# Reading an antibody interface on Spx

The binder, an antibody Fv, covers a surface of helices and loops on Spx, a transcriptional regulator from Bacillota. Charged and polar side chains dominate this patch, with a few hydrophobic ones among them.

Target sequence: MVVLYNYPGCASGRKAKKWLSDHQIQYKEKDISKVFLTKKEIQNLLAKTENGTEDIISNKSNVYKKEESRINDLSISQLIKLIQEQPTILKRPIIINRDKMVVGYDEDELTIIIPKEKRARSTEINYHII

Starting design: VH: QVQLLESGAELARPGASVKLSCKASGYTFSDSLMQWVRQRPGQGLEWIGAINPGSGNARYSQKFKGKATLTADTSSSTASMQLSSLASEDSAVYYCARLLTTDGYWGQGTSVTVSS VL: DIQMTQSPSSLSASLGGKVTITCKANQDVDDLLAWYQHKPGKGPRLLIYYANKLQSGISSRFSGSGSGRDYSFSISNLEPEDAATYYCLQYESEELTFGGGTKLEIK

Co-folded model of the target and the binder:
Amino acid sequence: MVVLYNYPGCASGRKAKKWLSDHQIQYKEKDISKVFLTKKEIQNLLAKTENGTEDIISNKSNVYKKEESRINDLSISQLIKLIQEQPTILKRPIIINRDKMVVGYDEDELTIIIPKEKRARSTEINYHII
Amino acid sequence: QVQLLESGAELARPGASVKLSCKASGYTFSDSLMQWVRQRPGQGLEWIGAINPGSGNARYSQKFKGKATLTADTSSSTASMQLSSLASEDSAVYYCARLLTTDGYWGQGTSVTVSS
Amino acid sequence: DIQMTQSPSSLSASLGGKVTITCKANQDVDDLLAWYQHKPGKGPRLLIYYANKLQSGISSRFSGSGSGRDYSFSISNLEPEDAATYYCLQYESEELTFGGGTKLEIK
Repeated sequence: MVVLYNYPGCASGRKAKKWLSDHQIQYKEKDISKVFLTKKEIQNLLAKTENGTEDIISNKSNVYKKEESRINDLSISQLIKLIQEQPTILKRPIIINRDKMVVGYDEDELTIIIPKEKRARSTEINYHII
Repeated sequence: QVQLLESGAELARPGASVKLSCKASGYTFSDSLMQWVRQRPGQGLEWIGAINPGSGNARYSQKFKGKATLTADTSSSTASMQLSSLASEDSAVYYCARLLTTDGYWGQGTSVTVSS
Repeated sequence: DIQMTQSPSSLSASLGGKVTITCKANQDVDDLLAWYQHKPGKGPRLLIYYANKLQSGISSRFSGSGSGRDYSFSISNLEPEDAATYYCLQYESEELTFGGGTKLEIK
């Protein structure tokens, strides 16, 4: 199941949702603006990073620029709390398919983690059931 | 440069409601949670709750559920707290604050007095 | 709910001396603990975050230590301006909890 972490009004998030819909991919949207992010949710995101915490931290955010001097000295628990308190530090959207993650809207990366074969099989199942 | 300017003192009767405001300046209002804390006379600090100004979602201390309602208006960079069904125990100084940031700034406090 | 037991509730100390204040949690708070200074008529001021990290612009006379459930805060070379009430705050849980406070008087 594809999972989309997003905020309302995010332009890249809207592009990601349109891409998923245009390719007839079922997904679950987690609107992080409706609830506070939990420690476990952030731990799961960090576990899917390939290049460490910088995969999900926006170095262009105002929060990052303010916290930059100390952010590299934080433990994982301290970083999780920083994200919970100042969530606009996160890159958006975040799209997860099983153990793979795409951060932001990137059509080529989305195609790689959600292969056309999976999209075609999912579509065939829906049509046969109806 | 960062400032949190709280509304003026409130005098209320038991059973009434009041709305406190906190106007933020000197930073991007939607970037961090706004926290609310109170101090009753002769007592320590009590956390009331927090709001994410970007989303409008709030969480509350169990003690203050049903008592406090937090809102935020990003167009005016103002966080608000409504206190309902006031009792004498609600007489306190109420702070808005940015906790745990590098510029962890607090408002000057708003005094609320509940008397008959 | 995480409860913080702060001690002592008050203390007096001499200029140039050193004081130590403790906070004990009823659960592990994983170093997610801060120390605040509060003076009458002003909002509280952050001194220490993440149990032992000094806030920018705060004197190195202030220090924090501890882990798990047991935390300490110290002020060395006491100055008249250190007269205040000091609070710990745990922020491991969603519900934040202050310690009961320690009123420090300088004699």

All structures and outcomes here are computed predictions, not laboratory measurements. Numbering runs sequentially along each chain, rather than by an antibody scheme. Binder residues are labelled heavy-chain or light-chain, and the partners they touch belong to the target. Each mutant is built on the best design so far and compared with it.

## Mutant 1

Heavy-chain Asp31 (CDR-H1) touches target Val63 and hydrogen-bonds to Thr88. Heavy-chain Asn57 (CDR-H2) bonds to the Lys34 backbone, and heavy-chain Leu100 (CDR-H3) bonds through its backbone to Arg70. Does changing aspartate 31 to histidine, asparagine 57 to phenylalanine and leucine 100 to valine damage the interface?

Result: Yes, predicted binding suffers, and the starting design stays. No reliable pose emerges, so the cause is unclear.

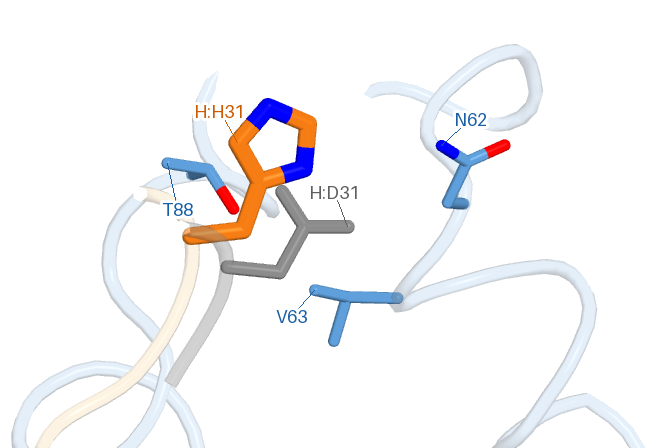
Heavy-chain aspartate 31 to histidine, overlaid on the earlier pose near target Asn62, Val63 and Thr88, with the old side chain gray, the new orange and the target blue. Throughout, dashed lines are the polar contacts of just the one model drawn; the text goes by what most predictions agree on, which may be fewer bonds.

## Mutant 2

Heavy-chain Thr101 (CDR-H3) rests against target Gln86. Light-chain Tyr91 (CDR-L3) lies against Lys81 and bonds to it through its backbone. Does changing threonine 101 to alanine and tyrosine 91 to threonine help or hurt?

Result: Neither, by prediction, and the starting design stays. Threonine keeps the Lys81 backbone bond, and alanine's backbone bonds to Glu85, while heavy-chain Gln35 releases Glu85. Gains and losses may cancel.

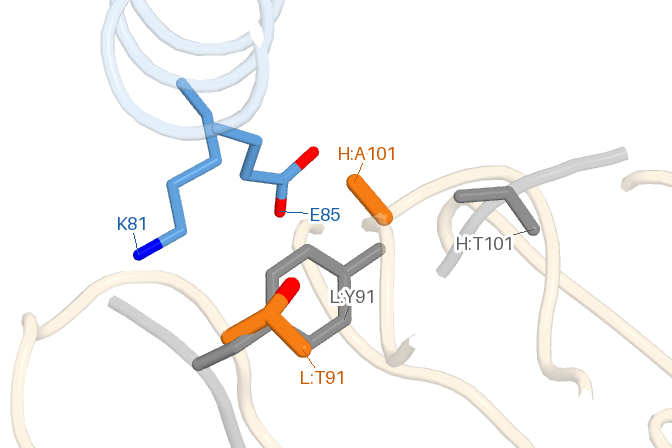
Heavy-chain threonine 101 to alanine and light-chain tyrosine 91 to threonine near target Lys81 and Glu85, with the old binder overlaid on the new pose.

## Mutant 3

Heavy-chain Asp31 bonds to target Thr88. In CDR-H2, heavy-chain Ser55 bonds to the Ser33 backbone and heavy-chain Ala58 grazes Phe36. Does changing aspartate 31 to asparagine, serine 55 to asparagine and alanine 58 to threonine raise, lower or preserve binding?

Result: It lowers predicted binding, and nothing is kept. The placement is too uncertain to explain why.

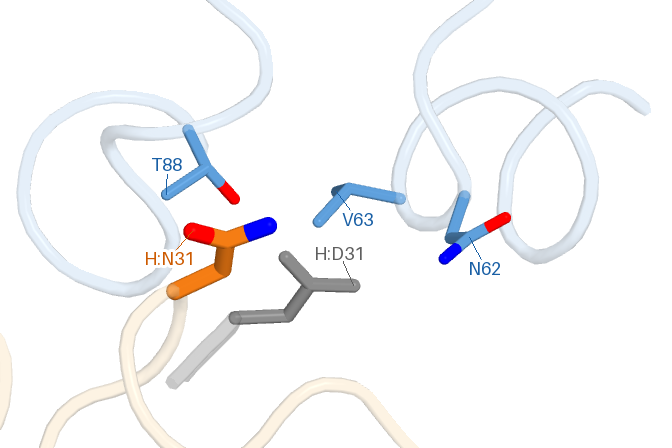
Heavy-chain aspartate 31 to asparagine, overlaid on the earlier pose near target Asn62, Val63 and Thr88.

## Mutant 4

Heavy-chain Gln35 (CDR-H1) bonds to target Glu85, heavy-chain Ala58 skims Phe36, and light-chain Leu32 (CDR-L1) sits against Gln78 and Lys81. With glutamine 35 to asparagine, alanine 58 to methionine and leucine 32 to tyrosine, does the binder become less sticky?

Result: Yes, it is predicted to be less sticky and is dropped. Without a dependable pose, no single replacement can be blamed.

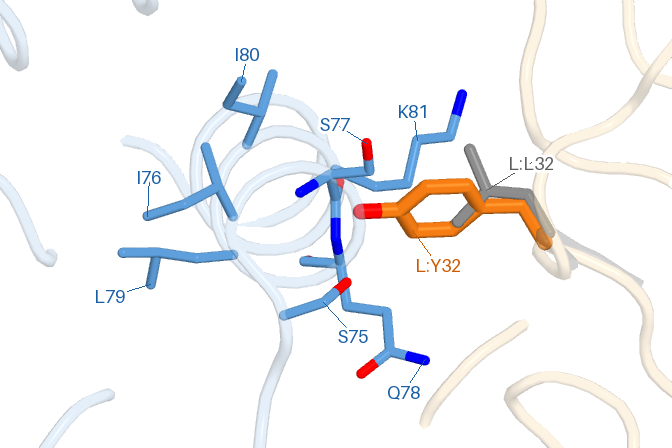
Light-chain leucine 32 to tyrosine, overlaid on the earlier pose beside target Ser77, Gln78 and Lys81.

## Mutant 5

Heavy-chain Leu33 (CDR-H1) touches target Phe36 and Glu85, heavy-chain Asp103 (CDR-H3) forms a salt bridge with Lys66, and light-chain Tyr50 (CDR-L2) covers Leu74 and Gln78. Where do leucine 33 to lysine, aspartate 103 to glutamate and tyrosine 50 to tryptophan leave the binder?

Result: Behind the best design so far in predicted binding, so it is set aside. Its contacts are too uncertain to interpret.

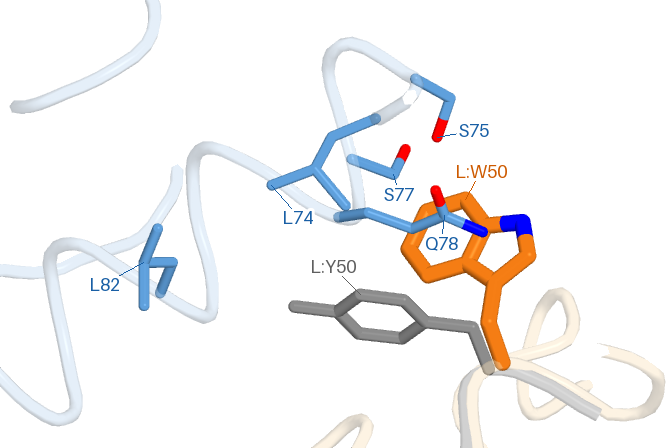
Light-chain tyrosine 50 to tryptophan, overlaid on the earlier pose near target Leu74 and Gln78.

## Mutant 6

Heavy-chain Leu33 touches target Phe36 and shares a backbone bond with Glu85, while heavy-chain Ser55 bonds to the Ser33 backbone. If we change leucine 33 to phenylalanine and serine 55 to glycine, do we lose affinity?

Result: No, predicted affinity rises greatly, and both replacements carry forward. Phenylalanine keeps leucine's contacts, while glycine only brushes Ser33. Heavy-chain Ser30 now bonds to Tyr7, and heavy-chain Asn52 to the Ile32 backbone. The ring may fit better against Phe36, and glycine may let CDR-H2 settle, but their effects cannot be separated.

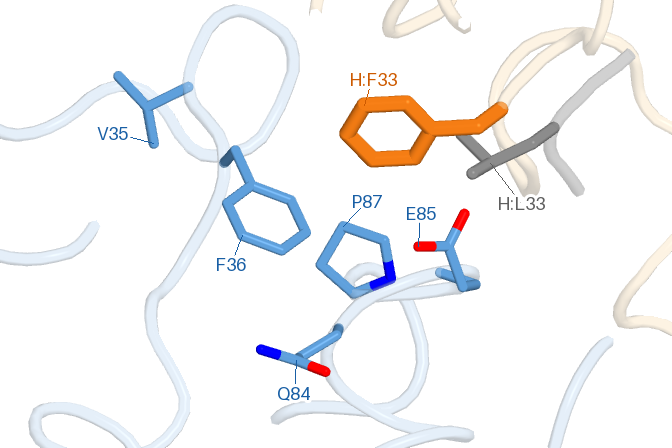
Heavy-chain leucine 33 to phenylalanine near target Phe36 and Glu85.

## Mutant 7

Heavy-chain Gly54 (CDR-H2) shares a backbone bond with target Ser33, and light-chain Tyr91 lies against Lys81. Does changing glycine 54 to serine and tyrosine 91 to aspartate damage the interface?

Result: Yes, binding likely suffers, and mutant 6 stays. Aspartate forms a salt bridge with Lys81 but approaches the like-charged Glu85. Serine loses the Ser33 bond, and the Tyr7 and Ile32 bonds also go, suggesting that this turn has little room for a side chain.

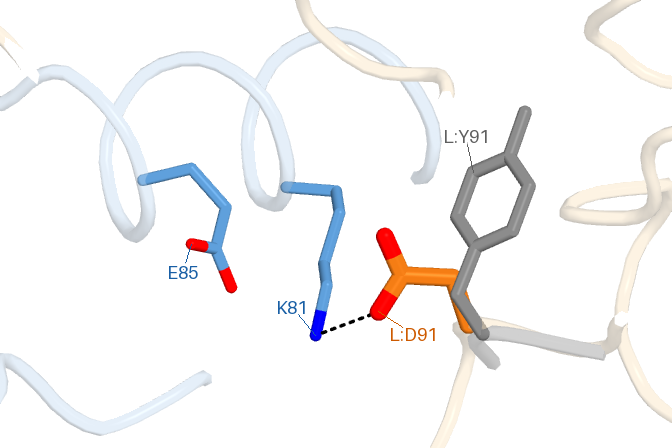
Light-chain tyrosine 91 to aspartate near target Lys81 and Glu85.

## Mutant 8

Heavy-chain Ser32 (CDR-H1) touches target Gln86, while heavy-chain Phe33 and Arg59 (CDR-H2) meet Phe36. Does changing serine 32 to tyrosine, phenylalanine 33 to leucine and arginine 59 to lysine help or hurt?

Result: It hurts predicted binding badly, and mutant 6 stays. Tyrosine bonds to Gln86, and leucine and lysine still reach Phe36, but backbone bonds to Glu85 and Ile32 and the Tyr7 bond disappear. The heavy-chain loops probably sit less snugly.

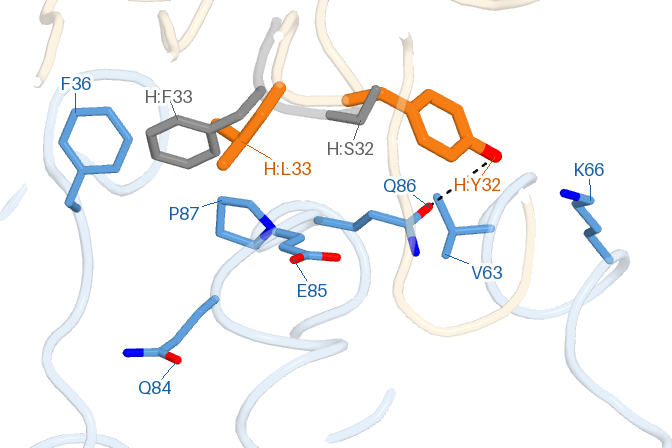
Heavy-chain phenylalanine 33 to leucine and serine 32 to tyrosine near target Phe36, Glu85 and Gln86.

## Mutant 9

Heavy-chain Asp31 bonds to target Thr88, and light-chain Tyr91 rests on Lys81. Does changing aspartate 31 to phenylalanine and tyrosine 91 to threonine raise, lower or preserve binding?

Result: It sharply lowers predicted binding, and neither is kept. Phenylalanine contacts Tyr7, Ser33 and Thr88, but CDR-H1 loses its bonds to Thr88, Asn62 and Tyr7. Since mutant 2 tolerated the threonine, the bulky ring is the likelier cause, though it is not tested alone.

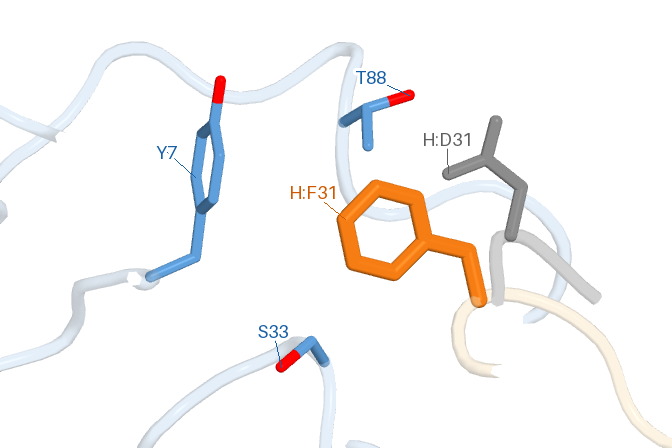
Heavy-chain aspartate 31 to phenylalanine near target Tyr7, Ser33 and Thr88, with the old binder overlaid on the new pose.

## Mutant 10

Heavy-chain Asn52 (CDR-H2) bonds to the backbone of target Ile32 and Val35, heavy-chain Arg98 (CDR-H3) sits near the like-charged Lys66, and light-chain Tyr91 touches Lys81. With asparagine 52 to tyrosine, arginine 98 to aspartate and tyrosine 91 to aspartate, does the binder become less sticky?

Result: Yes, far less sticky by prediction, and mutant 6 stays. Position 98 finds no steady partner, and position 91 touches Lys81 without a salt bridge. The new tyrosine bonds to Tyr7, but CDR-H2 loses backbone bonds to Ser33 and Lys34, perhaps pushed away by the ring.

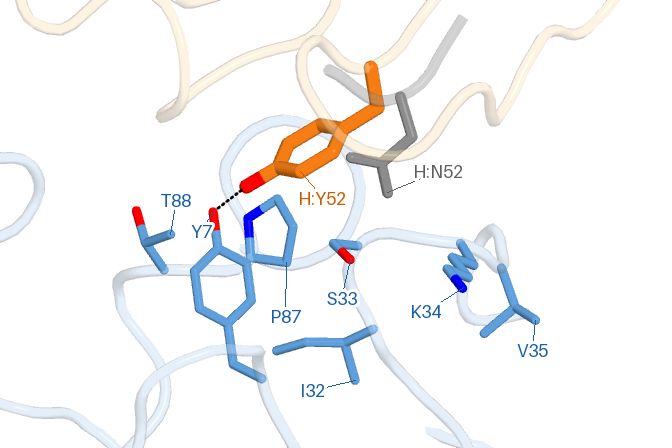
Heavy-chain asparagine 52 to tyrosine near target Tyr7, Ser33 and Pro87.

## Mutant 11

Heavy-chain Phe33 meets target Phe36 and Glu85, and heavy-chain Gly55 grazes Ser33. Where do phenylalanine 33 to valine and glycine 55 to tyrosine leave the binder?

Result: Far behind the best design so far in predicted binding, so both are dropped. Valine keeps the same partners and tyrosine reaches Lys34, but the Tyr7 and Ile32 bonds vanish. Lost bulk at 33, added bulk at 55, or both may be responsible.

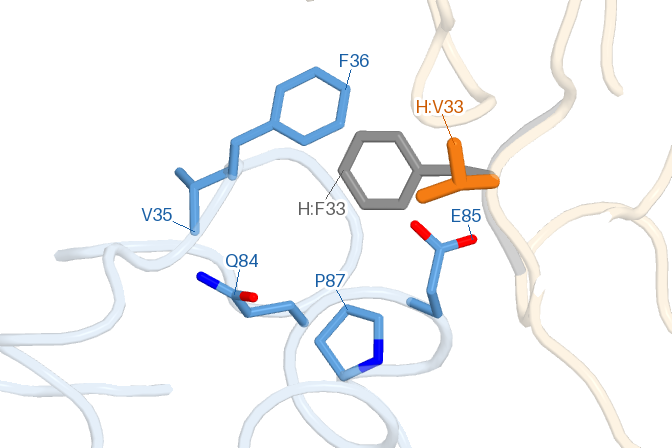
Heavy-chain phenylalanine 33 to valine near target Phe36 and Glu85.

## Mutant 12

Heavy-chain Asp31 bonds to target Thr88, heavy-chain Phe33 engages Phe36 and Glu85, and light-chain Tyr91 touches Lys81. If we change aspartate 31 to phenylalanine, phenylalanine 33 to proline and tyrosine 91 to threonine, do we lose affinity?

Result: Yes, predicted affinity falls steeply, and mutant 6 stays. The binder shifts, and proline, which lacks a backbone NH, loses the Glu85 bond and leaves Phe36. Mutant 9 fell steeply without proline, so its own cost is uncertain.

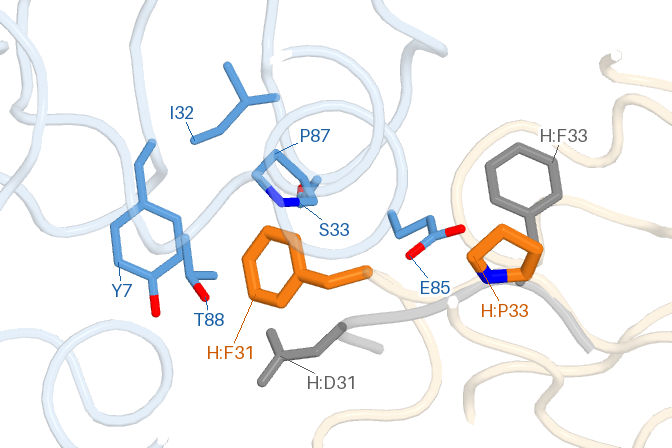
Heavy-chain aspartate 31 to phenylalanine and phenylalanine 33 to proline near target Tyr7, Glu85 and Thr88, with the old binder overlaid on the new pose.

## Mutant 13

Heavy-chain Leu100 now rests on target Glu85, heavy-chain Thr101 on Gln86, and light-chain Glu94 (CDR-L3) on Phe36. Does changing leucine 100 to threonine, threonine 101 to serine and glutamate 94 to aspartate damage the interface?

Result: No, binding likely benefits, and all three carry forward. Threonine touches Gln86, and serine bonds to Glu85 through backbone and side chain, as heavy-chain Phe33 and Gln35 give up their bonds to it. Aspartate adds a bond to Gln84, and light-chain Glu92 reaches Lys39. Together, shorter side chains seem to suit this polar patch.

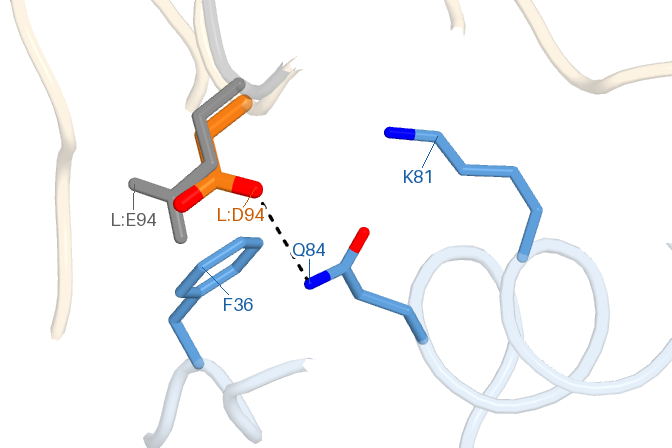
Light-chain glutamate 94 to aspartate near target Phe36, Lys81 and Gln84.

## Mutant 14

Heavy-chain Ser30 (CDR-H1) bonds to target Tyr7, heavy-chain Phe33 meets Phe36, and heavy-chain Thr100 touches Gln86. Does changing serine 30 to threonine, phenylalanine 33 to leucine and threonine 100 to leucine help or hurt?

Result: It hurts predicted binding, and mutant 13 stays. Both leucines contact Glu85, but the Tyr7 bond and light-chain Glu92's backbone bond to Lys39 are lost. Those losses may outweigh the regained contacts.

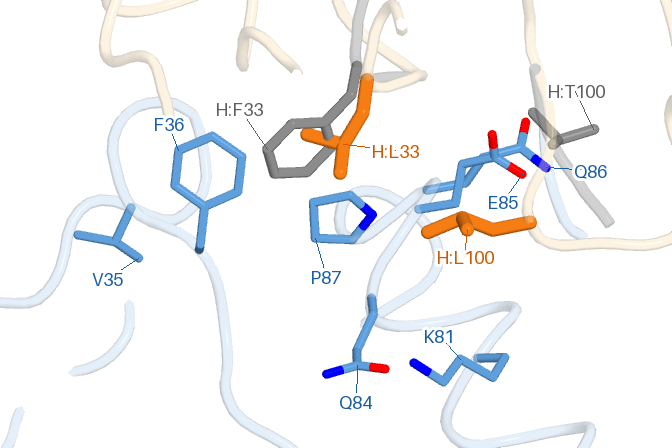
Heavy-chain phenylalanine 33 to leucine and threonine 100 to leucine near target Phe36, Glu85 and Gln86.

## Mutant 15

Heavy-chain Phe33 lies against target Phe36, heavy-chain Thr100 touches Gln86, and light-chain Tyr91 bonds through its backbone to Lys81. Does changing phenylalanine 33 to tyrosine, threonine 100 to glutamate and tyrosine 91 to glycine raise, lower or preserve binding?

Result: It greatly lowers predicted binding, and nothing is kept. Glycine retains the Lys81 bond, and glutamate pairs with Lys66 but nears the like-charged Glu67. The binder shifts and tyrosine only grazes Phe36, perhaps because its hydroxyl fits poorly.

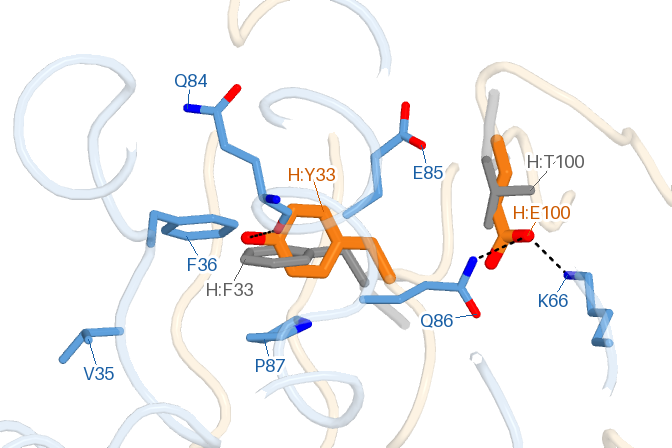
Heavy-chain phenylalanine 33 to tyrosine and threonine 100 to glutamate near target Phe36, Lys66 and Glu85.

## What Spx wants from a binder

Mutant 13 is the best overall, with a confidently modelled interface and far better predicted binding than the start.

Final design: VH: QVQLLESGAELARPGASVKLSCKASGYTFSDSFMQWVRQRPGQGLEWIGAINPGGGNARYSQKFKGKATLTADTSSSTASMQLSSLASEDSAVYYCARLTSTDGYWGQGTSVTVSS VL: DIQMTQSPSSLSASLGGKVTITCKANQDVDDLLAWYQHKPGKGPRLLIYYANKLQSGISSRFSGSGSGRDYSFSISNLEPEDAATYYCLQYESDELTFGGGTKLEIK

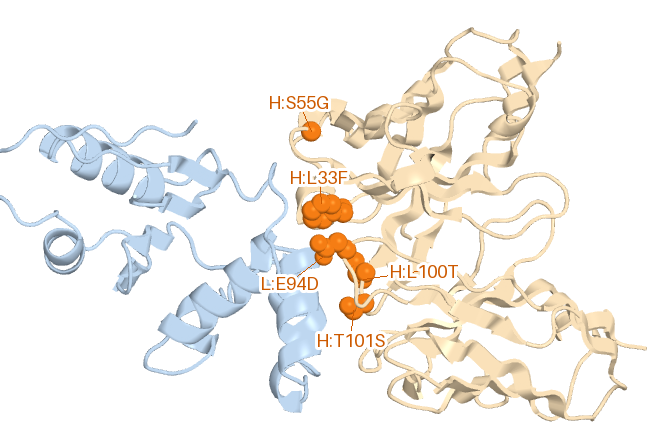
The final complex, with the target pale blue, the binder pale orange and side chains that differ from the start as orange spheres.

Because replacements always came in groups, preferences at single positions are inferences. On the heavy chain, the predictions favor phenylalanine at 33 against target Phe36, and compact Asn52, Gly54 and Gly55 beside the Ser33–Lys34 loop. They favor short polar side chains elsewhere: heavy-chain Ser30 for Tyr7, Asp31 for Thr88, Thr100 for Gln86, Ser101 for Glu85 and Asp103 for Lys66.

On the light chain, the favored design places Leu32 and Tyr50 against target Gln78, Glu92 against Lys39 and Asp94 against Gln84. Position 91 holds Lys81 through its backbone with every side chain tried.

The predictions disfavor bulky rings at heavy-chain 31, 32, 52 and 55, and giving up phenylalanine at heavy-chain 33. They also caution against adding acids to reach target Lys81 or Lys66, since each has a glutamate nearby.